Target, a ribosomal protein S12 Asp88 methylthiotransferase from Bacteria: MNVHFVSLGCARNQVDSETMMGRLQSAGWVITQEPADAEVIVVNTCSFIEPAVDESIDTILALANYKKPVCVEG
Starting binder, the first baseline: SPNIILLRFRLRDKDGDPYIEFEFEMWAENGKLVTTALVIFDKNAEIVEFREEIKVSEKEYRKYLKDFKNALRIMKKLAEVFLSN

Predicted complex (target, then binder):
């Protein structure tokens, strides 16, 4: 199964993303750099924090344009 | 075809038993919410809780059944990966 991974925010999120990708790869999933080649797009957000603008929402909406399921871990 | 399929998931644990919770949303091309669902898988990637709230008529919802079943397939595959045996 092809998956595209987007990691937003802090260093803690990057470690969590690397763990998730490792588990996916060990199960035979392929991490693709092209959202269009993915069957699912996974977004790992750095906790809801700071409001301001929600860069996560903008990113999720942009990814939705690929017409692939968008999975948000948070 | 839906415009947006959004899954939010969390890995959780209850008394040493891991499970994964999905919150699902599907939106039509016209921006209308089609359905929401809560789906919980146990450590064997079996559904132990399922609650869906369909927001459109039954006739309209039928246009999206294939997409919803595909989302369930993806949820189960993620559960199989993240809930180790």
């Amino acid at each position: 199964m092809n998956v595209h991974f987007v990691s937003l925010g802090c260093a803690r999120n990057q470690v969590d993303s690397e763990t998730m990708m490792g588990r996916l790869q060990s199960a035979g999933w392929v991490i693709t750099q092209e959202p269009a080649d993915a069957e699912v797009i996974v977004v790992n957000t750095c906790s809801f924090i700071e409001p301001a603008v929600d860069e996560s929402i903008d990113t999720i909406l942009a990814l939705a344009n690929y017409k692939k399921p968008v999975c948000v871990e948070g | 075809s839906p415009n947006i399929i959004l899954l939010r998931f969390r890995l959780r644990d209850k008394d040493g038993d891991p499970y994964i919770e999905f919150e699902f949303e599907m939106w039509a091309e016209n921006g209308k919410l089609v359905t929401t669902a809560l789906v919980i898988f146990d450590k064997n990637a079996e559904i132990v809780e399922f609650r869906e709230e369909i927001k459109v008529s039954e006739k309209e919802y039928r246009k999206y059944l294939k997409d919803f079943k595909n989302a369930l397939r993806i949820m189960k595959k993620l559960a199989e990966v993240f809930l180790s045996n």

The target sequence may represent one domain of the enzyme. The binder is a minibinder of 85 residues, and two of its segments form the interface. Strand 1 of the binder pairs with the target strand V70-E73: the backbones of binder residues I5, L7 and F9 hydrogen-bond with V70 and V72, while their side chains pack on P69, C71, V72 and E73. Beside them, binder L6 packs on V70, I4 on A64 and R10 on G74, and N3 hydrogen-bonds to K67. Helix 1 of the binder supplies I74, K77, L78, V81 and F82, which cover a largely apolar surface formed by M1, M20, R23, L24, W29, V40 and P69 of the target. Every structure and every binding outcome here is computed, read from modelled complexes and not from experiments. Each candidate is compared with the baseline, the best design up to that point.

## R10A

R10A is predicted to weaken binding to the target by a large margin, so the baseline stands. In the baseline, binder R10 sits on strand 1 and packs on target G74. No reliable placement emerges for the alanine variant, so its contacts cannot be read. A plausible reason is size: alanine is too short to replace the reach of arginine over G74.

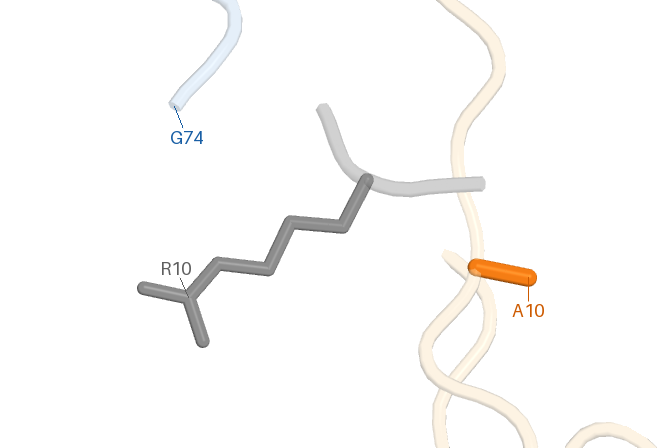
Close-up of R10A beside target G74, laid onto the earlier design's pose, with the old side chain gray, the new one orange and the target blue. Each close-up shows one of several predicted models, with close polar atoms joined by dashes; the text follows the consensus of the predictions, so the two can differ.

## F22H

The F22H mutant should bind the target far less avidly than the baseline, according to the prediction, and is not carried forward. Binder F22 lies on strand 2 and makes only marginal contact with target C71. The model does not settle on a trustworthy pose for H22. So slight a contact does not explain so large a loss; the exchange of an apolar ring for a more polar one may matter mainly within the binder itself.

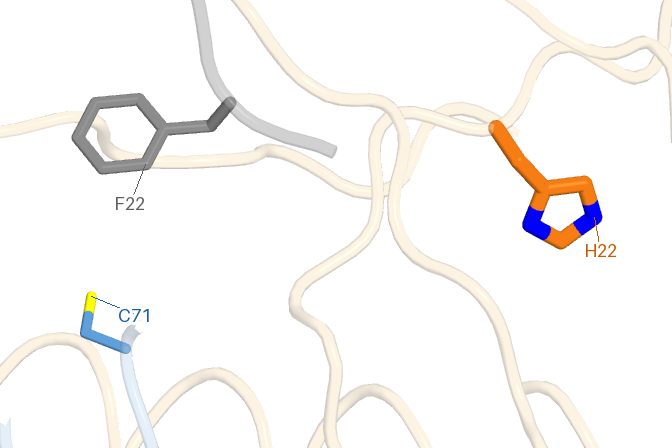
Close-up of F22H near target C71, laid onto the earlier design's pose.

## L7F/R73H

The prediction marks L7F/R73H as strongly affinity-reducing, and the baseline is kept. Binder L7, on strand 1, packs on target C71 while its backbone hydrogen-bonds with V70 and V72. Binder R73, on helix 1, only grazes M1 and E39. The variant's pose is too uncertain to show what becomes of either site. Phenylalanine is bulkier than leucine and may fit poorly against C71, but the two edits come together and the loss cannot be assigned to one of them.

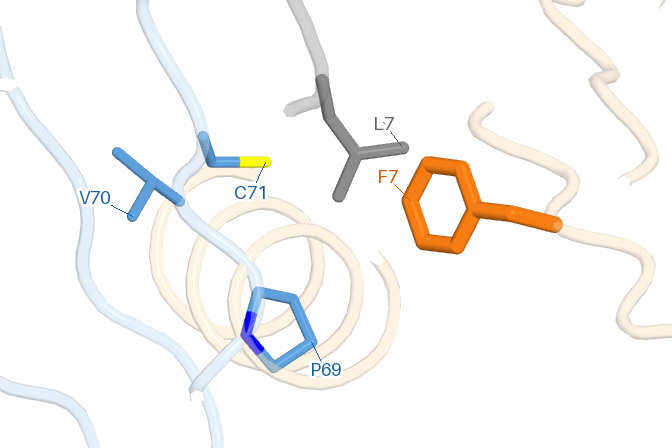
Close-up of L7F with target residues P69, V70 and C71, laid onto the earlier design's pose.

## F82Y

If F82Y were made, binding to the target would probably be badly compromised, and the baseline remains in place. Binder F82, on helix 1, packs on target M20, R23 and L24, and its backbone hydrogen-bonds to R23. Tyrosine keeps the aromatic ring and adds a polar hydroxyl group. The modelled complex is not dependable enough to show how that small change costs so much, and the contacts offer no explanation.

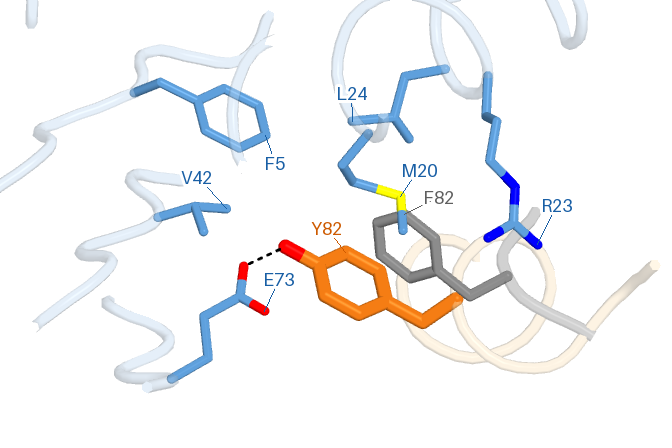
Close-up of F82Y among target residues M20, R23, L24 and E73.

## F9W/F82I

Carrying F9W/F82I, the complex is predicted to be about as stable as the baseline, which is retained. Binder F9, on strand 1, packs on target C71, V72 and E73. W9 packs instead on M20 and E73, and its backbone hydrogen-bonds with G74 as well as V72. On helix 1, I82 keeps the packing on M20 and the backbone hydrogen bond to R23, but gives up the packing on R23 and L24. Both new side chains are large and mostly apolar, which may be why the pair is tolerated.

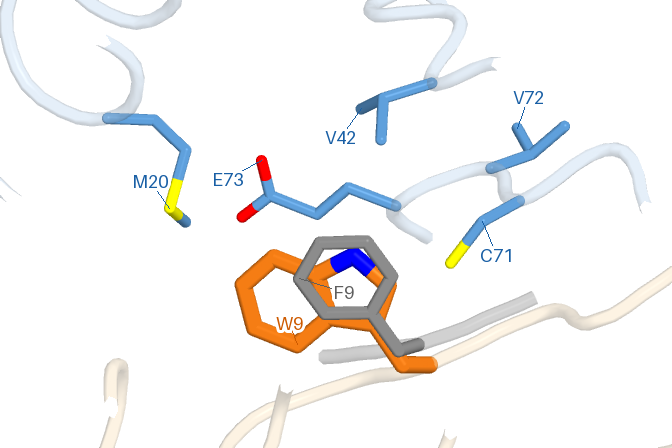
Close-up of F9W with target residues M20, C71, V72 and E73.

## I4M

I4M is predicted to weaken binding greatly, and the baseline does not change. Binder I4, on strand 1, packs on target A64. For M4 the prediction yields no pose that can be trusted. Methionine is as apolar as isoleucine but longer, so its length may suit the space beside A64 less well.

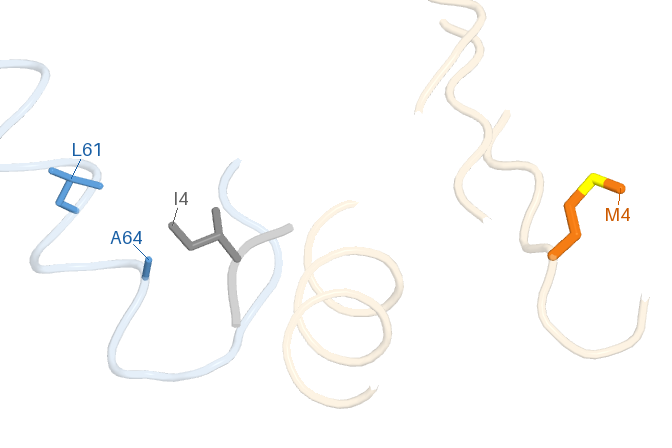
Close-up of I4M beside target L61 and A64, laid onto the earlier design's pose.

## L7M/L78R

The L7M/L78R mutant should bind the target much less avidly than the baseline, by prediction, and is set aside. Binder L7 packs on target C71 within the paired strands, and binder L78 packs on W29 from helix 1. The pose is again unreliable, so neither new contact can be described. R78 would bring a positive charge to a spot where an apolar side chain meets W29, a likely source of trouble, though the share owed to L7M remains unknown.

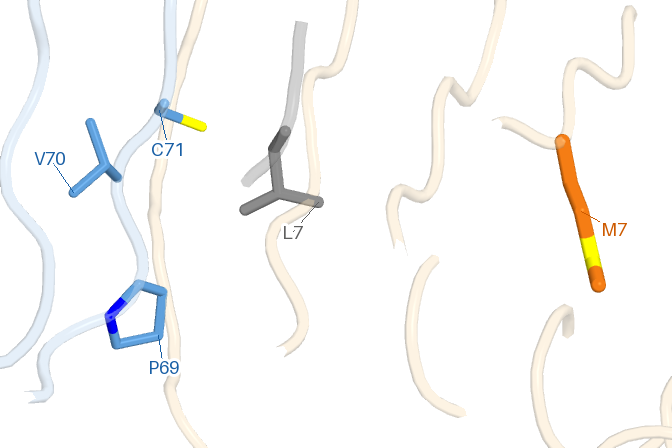
Close-up of L7M with target residues P69, V70 and C71, laid onto the earlier design's pose.

## R73Y/F82M

R73Y/F82M is computed to be strongly affinity-reducing, and the baseline holds. Binder R73 lies at the margin near target M1 and E39, whereas F82 packs on M20, R23 and L24. Without a confident model of the complex, the fate of these contacts is unknown. Methionine is apolar but lacks the aromatic ring of F82; whether that or the new tyrosine matters more cannot be told.

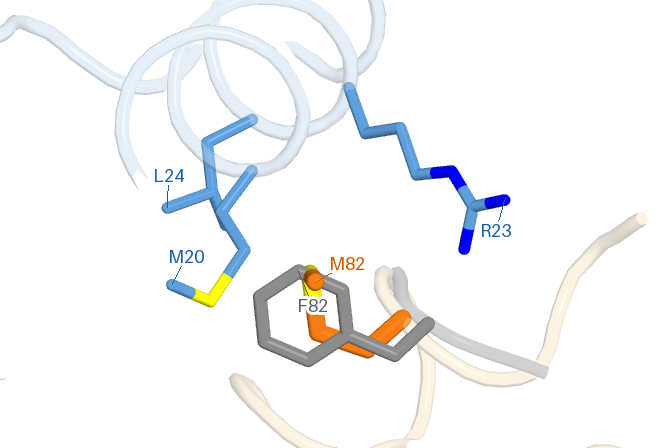
Close-up of F82M with target residues M20, R23 and L24.

## I5V/F82Q

If I5V/F82Q were made, binding would probably be compromised, a plain loss, and the baseline stays. Binder V5 keeps the contacts of I5: packing on target P69 and a backbone hydrogen bond with V70. Q82 still packs on M20 and hydrogen-bonds to R23, but no longer packs on R23 or L24. Elsewhere, F9 gains packing on M20, and the R10 side chain hydrogen-bonds to the backbone of G74. The lost packing is not a sufficient explanation, since I82 loses the same contacts in F9W/F82I without a clear penalty.

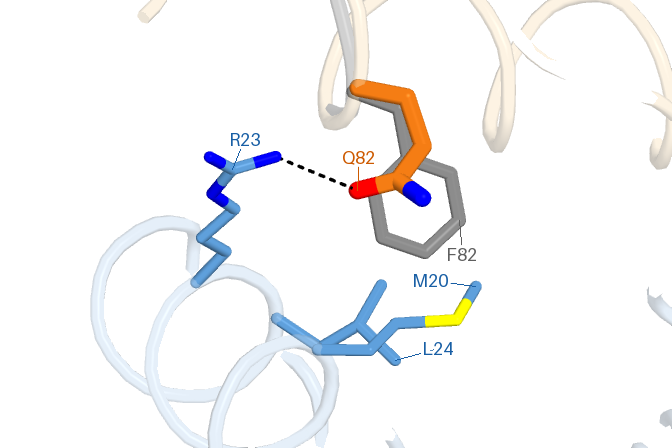
Close-up of F82Q with target residues M20, R23 and L24.

## L7I

Carrying L7I, the complex is predicted to be more stable than the baseline, and this design becomes the new baseline. Binder I7 packs on target C71 and keeps the backbone hydrogen bonds with V70 and V72, just as L7 did. Binder R8 now packs on G74, while F82 loses its backbone hydrogen bond to R23. Isoleucine matches leucine in size and polarity, so a difference in shape may be what helps; the contacts themselves do not show why.

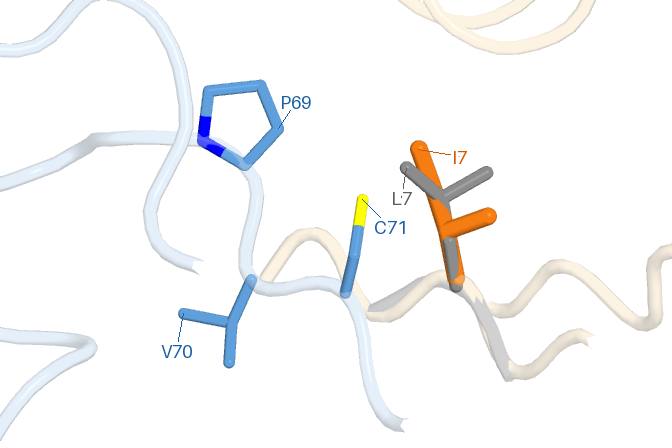
Close-up of L7I with target residues P69, V70 and C71.

## F82K

F82K is predicted to leave binding about unchanged, so the L7I design remains the baseline. There, binder F82 packs on target M20 and L24. K82 keeps M20, loses L24 and forms a salt bridge with E73. Binder L78 gains packing on C71, and R8 loses its packing on G74. The attraction between opposite charges may make up for the apolar contact given up.

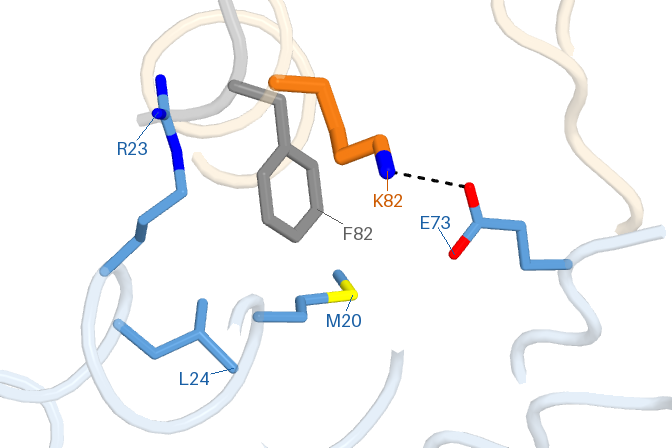
Close-up of F82K with target residues M20, R23, L24 and E73.

## R8M/I74L

The R8M/I74L mutant should bind the target more avidly than the baseline, by prediction, and takes over as the baseline. Binder R8, on strand 1, packs on target G74; M8 makes only faint contact with V72. On helix 1, I74 packs on M1, V40 and P69, whereas L74 packs on V40, P69 and C71. Binder F9 gains M20, L78 gains C71 and F82 gains R23. In exchange, the N3 hydrogen bond to K67, the K77 packing on W29 and the V81 backbone hydrogen bond to R23 disappear. Leucine keeps position 74 apolar, which suits its neighbors, but the gain belongs to the pair.

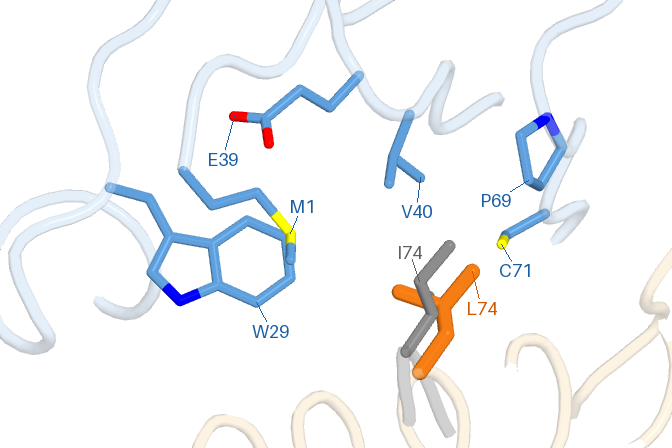
Close-up of I74L with target residues M1, W29, V40, P69 and C71.

## L6M

L6M is computed to be strongly affinity-reducing, and the baseline is unchanged. Binder L6, on strand 1, packs on target V70, and M6 packs on both V70 and I60. Binder L74 also gains M1, while F82 exchanges its packing on R23 for a backbone hydrogen bond to the same residue. The contacts do not account for the large loss; they show only that an added contact is no guarantee of better predicted binding.

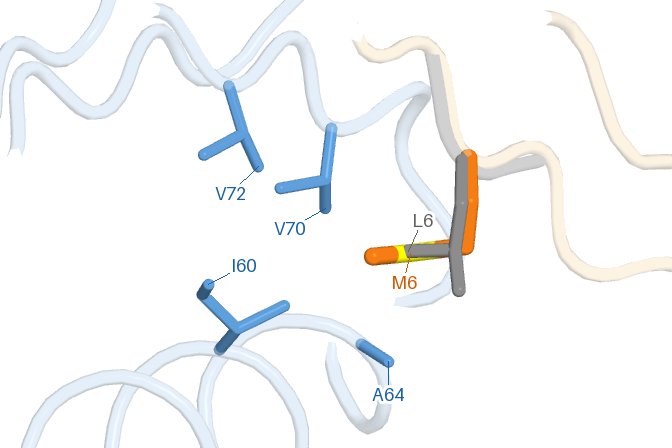
Close-up of L6M with target residues I60, A64, V70 and V72.

## S1D/M26L

If S1D/M26L were made, binding would probably be severely compromised, and the baseline is kept. Binder S1 lies in a loop and only brushes target K67; D1, despite a charge opposite to that of K67, makes no lasting contact. Position 26, on strand 2, does not touch the target with either side chain. F82 even gains a backbone hydrogen bond to R23. Nothing at the interface explains the result.

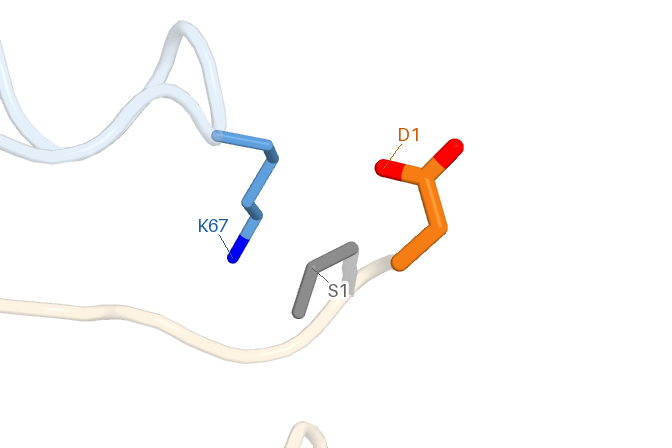
Close-up of S1D near target K67.

## L6A/M8Q

Carrying L6A/M8Q, the complex is predicted to be far less stable than the baseline, which stays. Binder A6 has only a trace of the contact that L6 makes with target V70. Q8 remains peripheral, near V72 and G74, and F82 loses its packing on R23. Alanine is probably too small to cover V70, though M8Q may contribute to the loss.

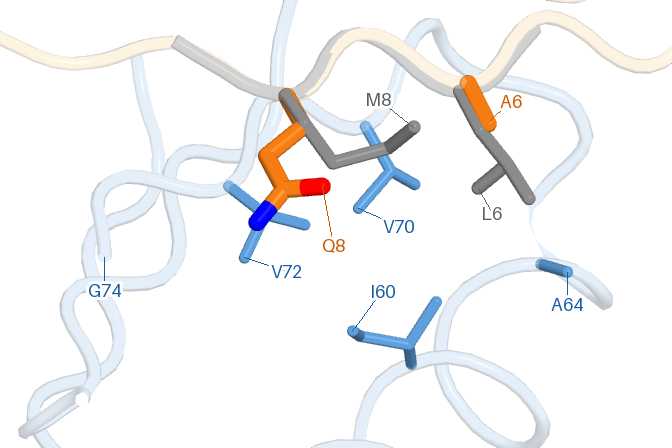
Close-up of L6A/M8Q with target residues I60, A64, V70, V72 and G74.

## P2N/F9P

P2N/F9P is predicted to weaken binding to the target by a large margin, and the baseline is not replaced. Binder position 2 has only a faint contact with target K67, before and after. F9 packs on M20, C71, V72 and E73, and its backbone hydrogen-bonds with V72 and G74; P9 keeps only the packing on C71 and E73. L78 also loses C71, F82 loses L24, and S84 loses its backbone hydrogen bond to R23. Proline is poorly suited to backbone pairing in a strand and lacks the aromatic ring, a likely reason, although P2N is not tested alone.

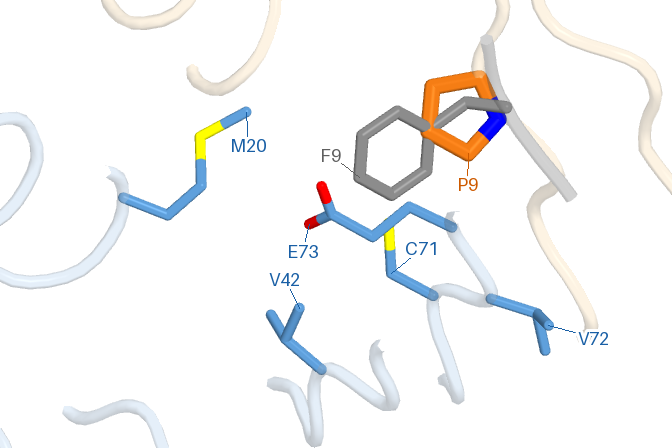
Close-up of F9P with target residues M20, C71, V72 and E73.

## What this target wants from a binder

The best design overall is the starting binder carrying L7I/R8M/I74L, which is predicted to bind better than the start.

Final binder: SPNIILIMFRLRDKDGDPYIEFEFEMWAENGKLVTTALVIFDKNAEIVEFREEIKVSEKEYRKYLKDFKNALRLMKKLAEVFLSN

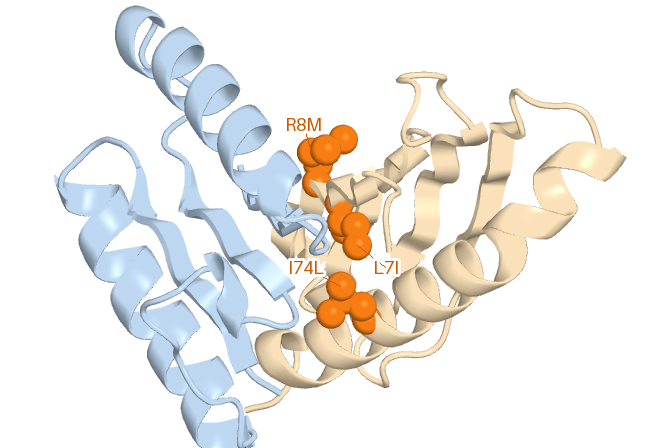
The whole final complex, with the target pale blue, the binder pale orange and the side chains that differ from the start shown as orange spheres.

The predictions favor a binder strand that pairs with target V70-E73 and carries apolar side chains. Isoleucine is preferred to leucine at position 7; phenylalanine and methionine appear there only in losing pairs. Position 6 needs leucine over V70, since methionine alone fares far worse and alanine does so alongside M8Q. Position 4 favors isoleucine over methionine. At position 9 a large aromatic side chain fits: tryptophan is tolerated together with F82I, while proline belongs to a pair that loses heavily. Position 10 should keep its arginine at G74.

On the helix, apolar side chains suit positions 74, 78 and 81, facing V40, P69, C71, W29, R23 and L24. Leucine at 74 is supported only together with R8M, and the case against arginine at 78 only together with L7M. Position 82 follows no simple rule. Lysine is tolerated alone, with a salt bridge to E73, and isoleucine is tolerated beside F9W, yet tyrosine alone is strongly disfavored.

The predictions also advise caution away from the main contacts. F22H and S1D/M26L both lose heavily although those positions scarcely touch the target, so a residue with little contact is not automatically free to change.